Student: A tryptophan on a helix is the most distinctive residue of this site, and the target is a PAS domain-containing protein.

Target sequence: MSGKGQAQRYSGQGQKHLRAQLGFTLHDIASNIPVALMIYSQEDGRILFVNQGTLQLLGYDNLWDFYDEVNTQAVHVVAPRDLQRVTDWLKKFKDNQQESDQLKYRVINRGGGEIKVLANFHLVENPHYGPIIYQTLMTI

Starting minibinder, 63 residues: MDKKVRDRADEFFAKLDPDDVDIFLLDSPDPDIAFAFESKKYGTVVLDKKTLKFYADGEPIEN

Predicted starting complex, target first:
Amino acid sequence: MSGKGQAQRYSGQGQKHLRAQLGFTLHDIASNIPVALMIYSQEDGRILFVNQGTLQLLGYDNLWDFYDEVNTQAVHVVAPRDLQRVTDWLKKFKDNQQESDQLKYRVINRGGGEIKVLANFHLVENPHYGPIIYQTLMTI
Amino acid sequence: MDKKVRDRADEFFAKLDPDDVDIFLLDSPDPDIAFAFESKKYGTVVLDKKTLKFYADGEPIEN
């Protein structure tokens, strides 16, 4: 048995497996135009991907501070006064099996300030995560 | 996310221009990958969960 075969298996396989499991690459979702993007599981709301545009919109300069503040849940970016309305709306979006829609509401930045946004939602079926939401946020 | 993963990622990020890094994978479906992101300098970068080393295009990278 050669140590070469054991040494060759690892990081290249990891990137290949990640691409195969996701059905796309991180490069495919990267953008030159800053747009706030979150991708999350429709089933349990946990954030799968977030971009710099989201961190910048919400005033976070540290990824982990953001992730801890929202407790991994995408819906927790919603301002408290809109949280129930948006949560109820997302349940109807799911129950009605909608593929795309938009909603205006307020999100909360790191300092507690509210920002009005137009959110766009696109449902995507993923072979490993199941149904996921691509959500963009634009200030209005 | 595990503190060791976060600390290792922050060490790596500290050596990069913040504008060079985007699209953070926070929940990997691959059990061997703790974290990943897209870098202008390196392309897609993954963090190995066990070794805490970063890889791009199958090769370990240093920042």

How should I read what follows?

Tutor: Every structure here is predicted, and each verdict on binding is computed from those structures rather than measured. Mutations are always in the binder, and each mutant is built on and compared with the best design so far.

Student: Binder D22 hydrogen-bonds to target Q52, while I23 rests against target L26, I29, A30, F49 and N51. Is D22S with I23E tolerated without loss of affinity?

Tutor: No, predicted affinity falls sharply, and no reliable pose emerges. A charge among those oily residues may be costly, though either mutation could be responsible.

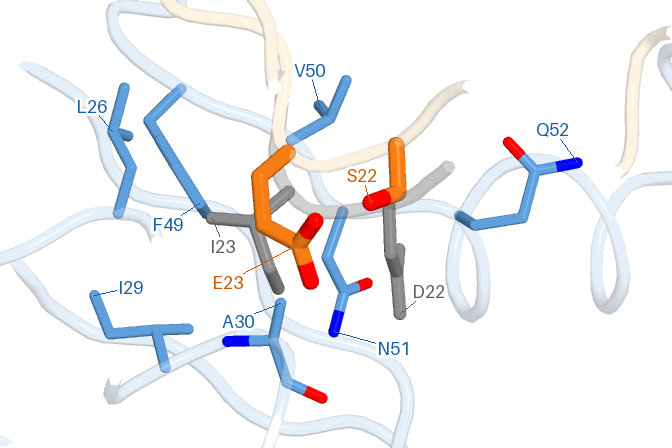
I23E and D22S near target F49, N51 and Q52, with old side chains gray, new ones orange and target residues blue. In every panel, a dashed line is a polar contact in that particular model; the text counts only contacts that most of the models share.

Student: Binder A56 grazes target Q15, and the backbone of D57 hydrogen-bonds to it. In which direction do A56M and D57E push binding?

Tutor: Downward, in the prediction. Methionine finds no steady partner and glutamate only brushes Q15, so losing this loop's hydrogen bond may be the cost.

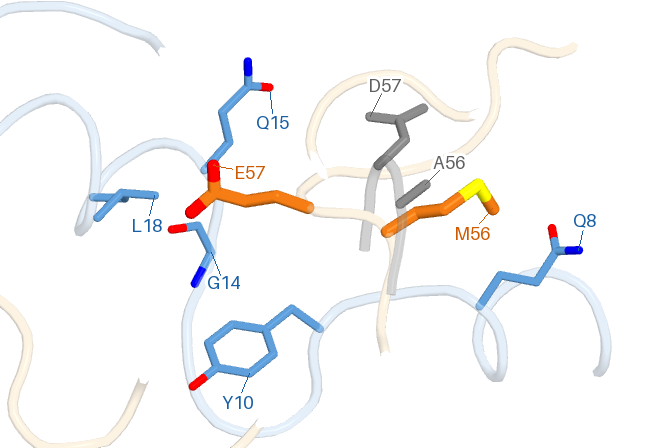
D57E and A56M near target Y10, Q15 and L18.

Student: Binder F24 pairs backbones with target V50 and touches Q52 and L63. Binder P29 nestles among target L18, Q21, L22, H128 and Y129. What is the impact of F24Y with P29T?

Tutor: Predicted binding strength decreases greatly, and the binder's placement becomes uncertain. Removing proline could loosen its loop, but the two effects can't be separated here.

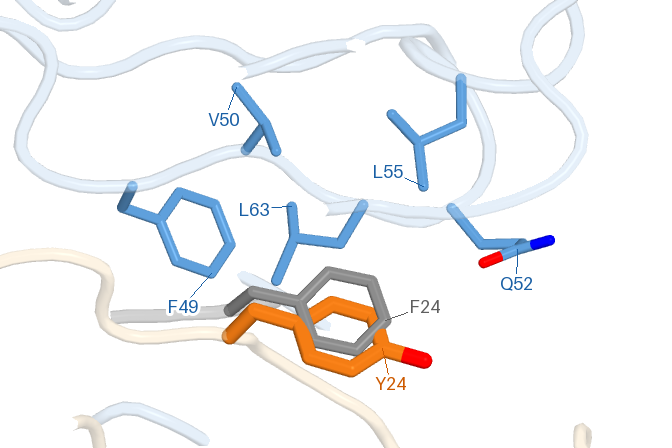
F24Y near target V50, Q52 and L63.

Student: Binder D30 makes a backbone hydrogen bond to target Q21, and F35, on the second strand, leans on target L63 and W64. Do D30L and F35S compromise binding?

Tutor: Yes, severely in the model, which finds no convincing complex. Serine is probably too small and polar to cover that patch, and D30L may contribute.

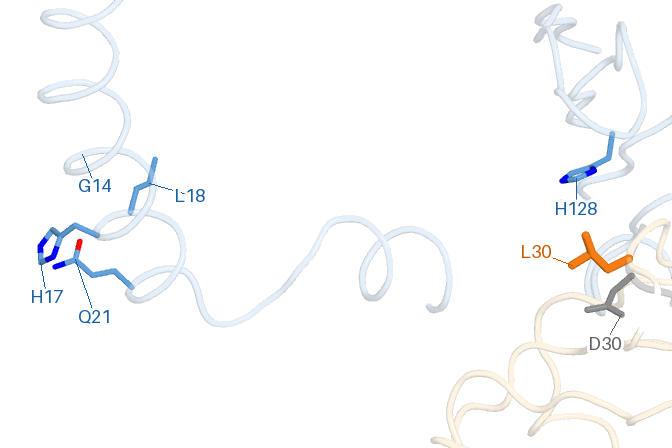
D30L near target H17, L18 and Q21.

Student: Binder R6 lies against target W64 and forms a salt bridge with D68. Binder D27 forms another with target R46 and contacts L48 and Y129. Would R6K with D27N count as affinity-maturing?

Tutor: No, the pair badly erodes predicted affinity, leaving no trustworthy pose. Asparagine lacks the charge that complements R46, and lysine lacks arginine's flat end for lying against tryptophan. Either could matter.

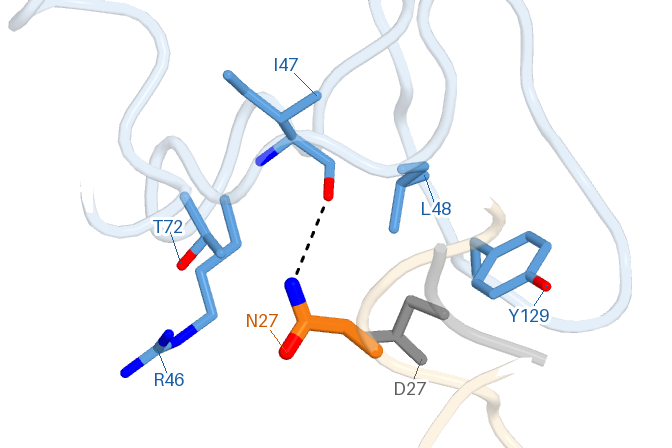
D27N near target R46, L48 and Y129.

Student: Binder M1 touches target W64, and S28 skims target L18 and Y129. Do M1L and S28V render the binder less effective?

Tutor: Yes, it is predicted to be far less effective, with no dependable placement. The modest original contacts don't explain so large a drop.

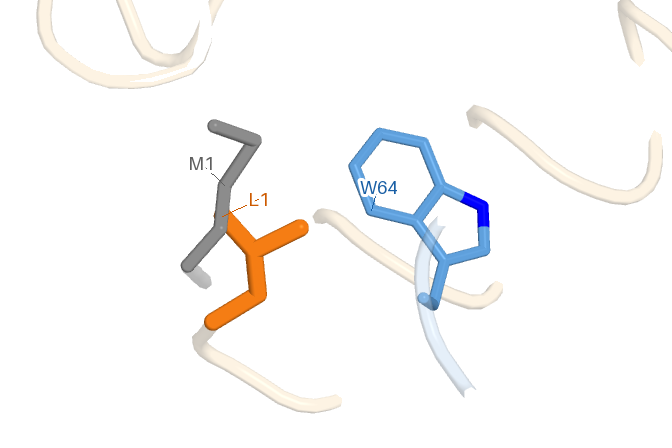
M1L beside target W64.

Student: Like F24 against target V50, binder L26 pairs its backbone with target L48, and its side chain meets V50, L63 and Y67. Are F24L and L26I tolerated?

Tutor: No, much of the expected affinity is lost, and the pose is unresolved. Both positions stay hydrophobic, which suggests that shape matters along this strand pairing.

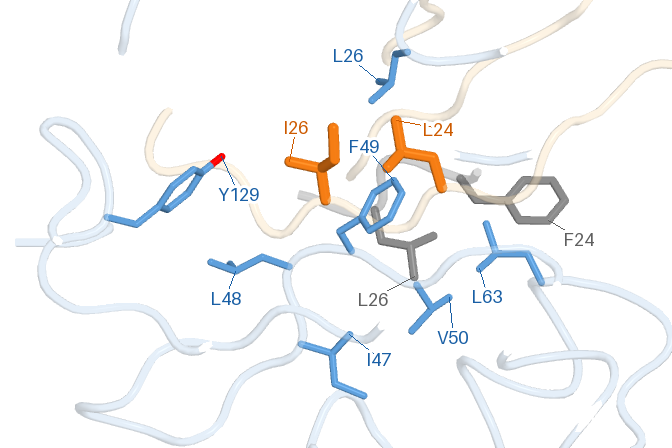
F24L and L26I near target L48, V50 and L63.

Student: F24V replaces the ring over target V50 and L63, and D57T alters the residue bonded to target Q15. Which way does binding go?

Tutor: Steeply downward, as computed, with no clear docking position. Valine suits strands, but may be too short to fill the ring's space. The share due to D57T is unknown.

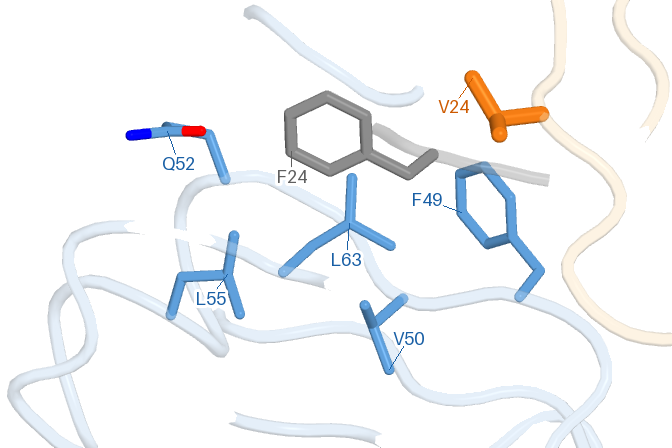
F24V near target V50, L55 and L63.

Student: D27Y replaces the charged partner of target R46, and G58T changes a loop glycine that grazes target Q15. What happens to binding strength?

Tutor: It decreases greatly in the prediction, and no credible complex forms. Tyrosine cannot keep the salt bridge, and threonine may also strain the loop.

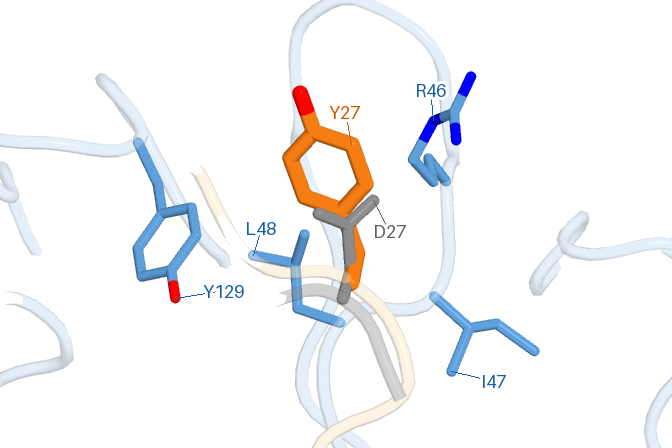
D27Y near target R46, L48 and Y129.

Student: Binder L25 sits against target L18 and F49, while binder D32 has no steady partner. Do L25I and D32L compromise binding?

Tutor: Yes, modelled binding is weaker. I25 keeps both partners and L32 reaches target Y10. Binder A9 also meets target W64, and binder D27 gains a backbone bond to target L48, while binder I23 loses target A30. These contacts don't readily explain the decline.

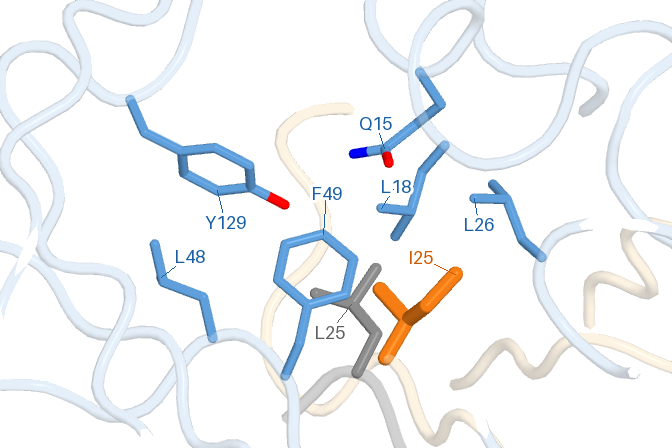
L25I near target L18 and F49.

Student: L25K changes that same leucine by target L18 and F49, and L26F enlarges the one by target L63 and Y67. Would they mature affinity?

Tutor: No, expected affinity erodes heavily, and the binder can't be placed with confidence. Lysine may put charge on a nonpolar surface, or phenylalanine may crowd its site.

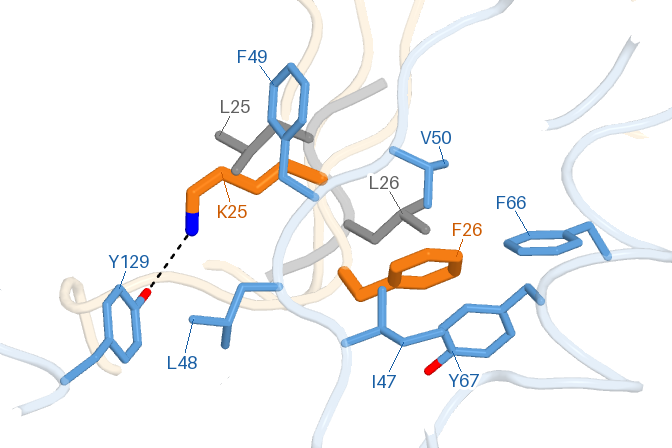
L26F and L25K near target F49, V50 and Y67.

Student: P29L replaces the proline by target H128 and Y129, and D32V changes the unpartnered aspartate. Is the binder less effective?

Tutor: Yes, far less, by prediction. The pose shifts: L29 meets target R46, V32 stays unengaged, and binder V21, D22 and F24 lose contacts with target Q52. New contacts with target W64 and D65 don't compensate. Proline may be holding this loop in shape.

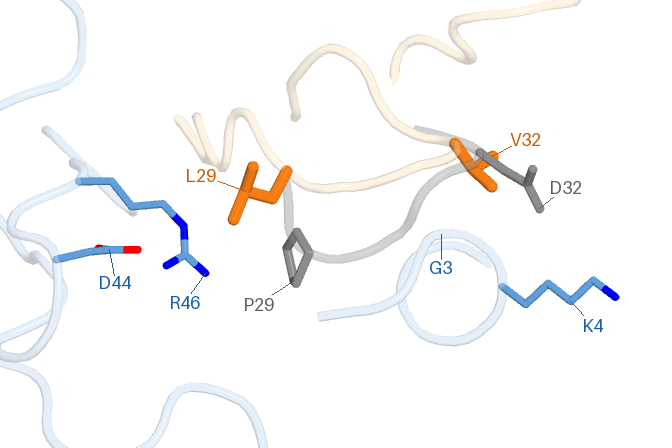
P29L and D32V near target D44 and R46, with the old binder laid onto the new pose.

Student: R6L replaces the arginine by target W64 and D68, and L26I reshapes the leucine by target L63 and Y67. Is that tolerated?

Tutor: No, computed affinity drops a long way, without a reliable pose. Leucine can't form the salt bridge, and isoleucine's branch near the backbone may hinder pairing.

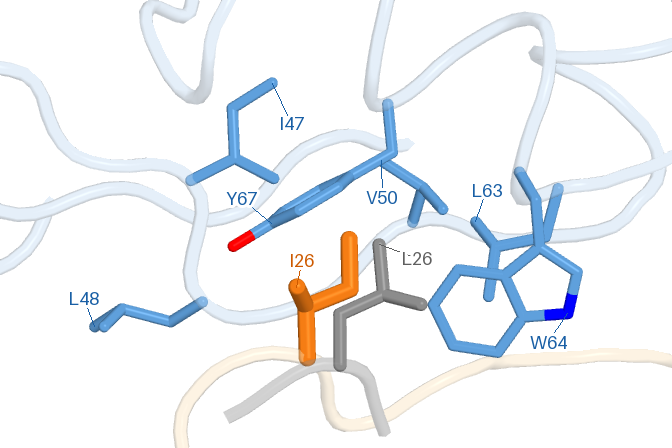
L26I near target L48, L63 and Y67.

Student: I23S shrinks the isoleucine against target L26, I29, A30, F49 and N51, and F54L changes a fourth-strand residue with no steady target contact. Where do they push binding?

Tutor: Upward, in the model, so this mutant replaces the start as the best design so far. S23 keeps only F49 and N51, but binder D22 and D27 gain backbone-to-backbone bonds with target Q52 and L48. A smaller side chain may let the strands pair more fully, although F54L could contribute.

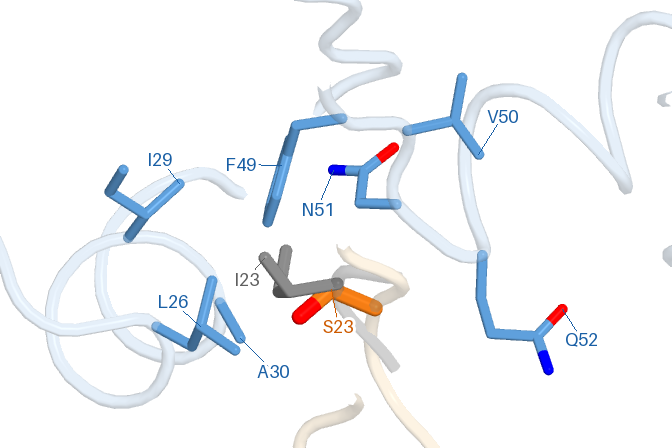
I23S near target A30, F49 and N51.

Student: Binder S23 now touches target F49 and N51, and binder T44 brushes target R19 and L26. What is the impact of S23Y with T44Y?

Tutor: Predicted binding strength decreases sharply, and the pose is uncertain. A ring at position 23 may wedge the strands apart, though T44Y adds bulk too.

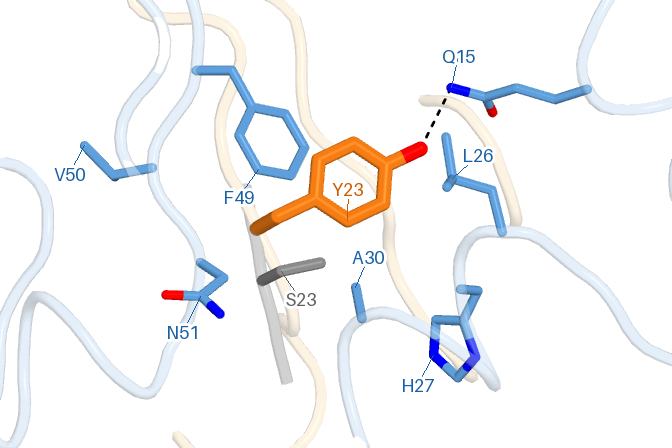
S23Y near target A30, F49 and N51.

Student: In this background, binder F24 touches target V50, Q52, L55 and L63, and binder L26 touches target L63 and Y67. Do F24L and L26I compromise binding here?

Tutor: Yes, the predicted loss is again large, with no convincing placement. The extra backbone bonds apparently can't make up for the altered side chains.

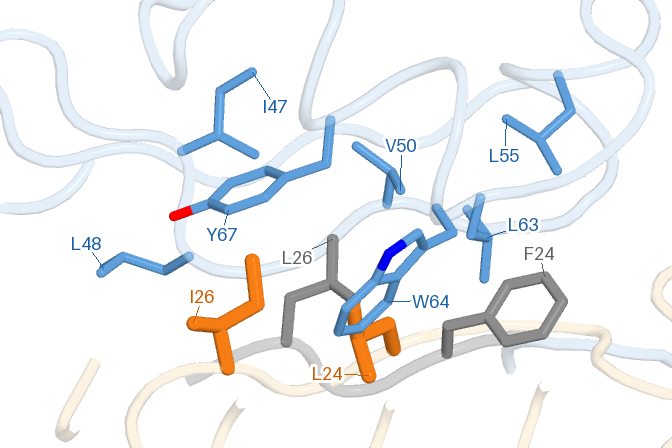
F24L and L26I near target V50, L63 and Y67.

Student: Binder F35 still leans on target L63 and W64, while D57 now only grazes target Q15. Would F35L with D57N be affinity-maturing?

Tutor: Yes, predicted affinity matures, and both are carried forward. L35 keeps W64, and N57 lightly touches target Y10, S11 and Q15. Binder D30 and D32 gain salt bridges with target R9, and binder I33 meets target Y10. Leucine may preserve hydrophobic cover while letting the binder settle differently, but neither mutation is tested alone.

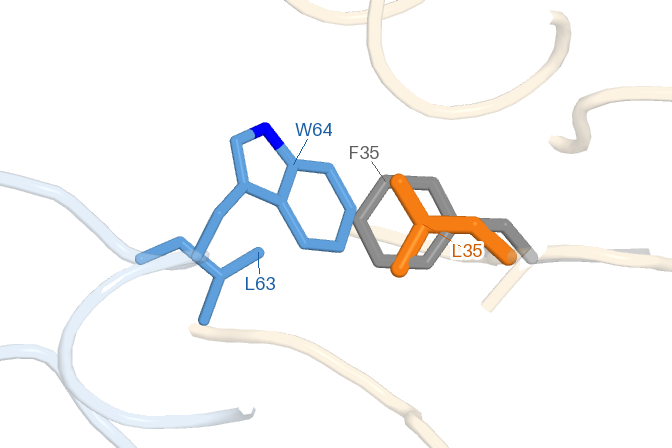
F35L beside target L63 and W64.

Student: Binder D27 holds target R46 by charge and L48 and Y129 through its backbone, while S28 skims target L18 and Y129. Do D27L and S28I make the binder less effective?

Tutor: Yes, much less in the prediction, which yields no dependable complex. As with asparagine and tyrosine at position 27, the missing charge is a plausible cause, though each comes with a second mutation.

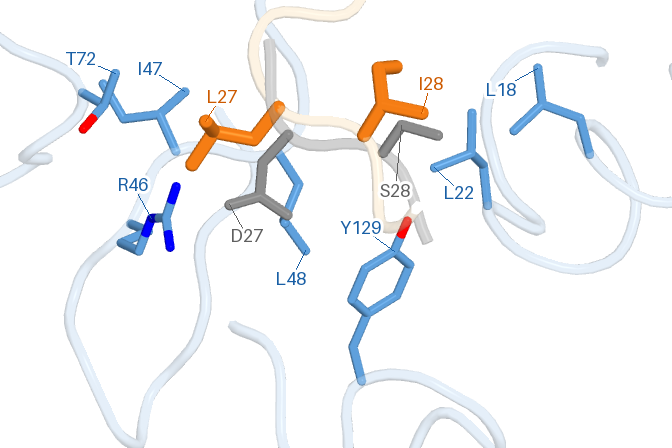
D27L and S28I near target R46, L48 and Y129.

Student: Binder F24 rests on target V50, L55 and L63, and D48, on the third strand, hydrogen-bonds to target Y10. Are F24Y and D48Y tolerated?

Tutor: Yes, and predicted affinity even improves, so both stay. Y24 keeps the packing and backbone pairing and adds a hydrogen bond to target Q52. Y48 has no steady partner, and the bridges to target R9 disappear. The new bond may help, though D48Y could share the credit. This hints that P29T drives the earlier loss with F24Y, but the background differs too.

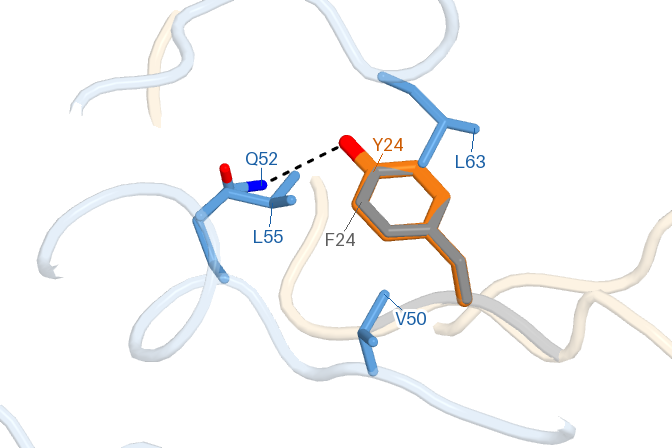
F24Y near target V50, Q52, L55 and L63, with the old binder laid onto the new pose.

Student: Which design is best overall?

Tutor: That one, carrying I23S, F24Y, F35L, D48Y, F54L and D57N. It is predicted to bind far better than the start, with a confidently modelled interface.

Final sequence: MDKKVRDRADEFFAKLDPDDVDSYLLDSPDPDIALAFESKKYGTVVLYKKTLKLYANGEPIEN

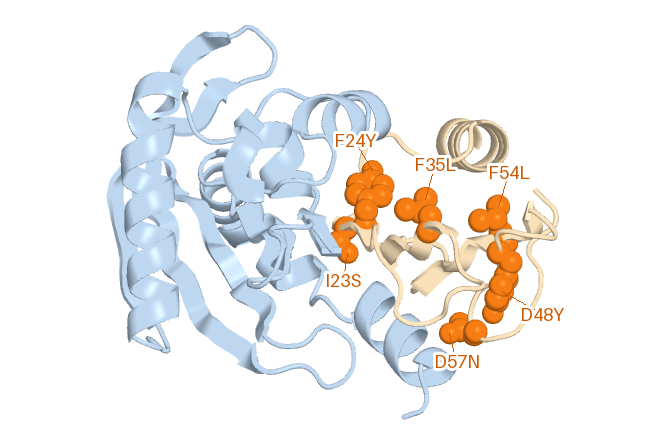
The whole final complex, with the target pale blue, the binder pale orange and side chains that differ from the start as orange spheres.

Student: So what does this target want from a binder?

Tutor: The predictions favor an extended backbone pairing, from binder positions 22, 24, 26 and 27 to target Q52, V50 and L48. Along it they prefer a small residue at 23, an aromatic ring at 24, leucine at 26 against target L63 and Y67, and aspartate at 27 facing target R46, followed by proline at 29. Target W64 is surrounded by the binder's M1, a hydrogen-bonding D10, a hydrophobic residue at 35, and R6, which also pairs with target D68.

Since the mutations come in pairs, these preferences are inferences. They argue against glutamate or a bulky ring at 23, removing the ring at 24, reshaping 26, replacing the proline, putting serine at 35, or disturbing the salt bridges at 6 and 27.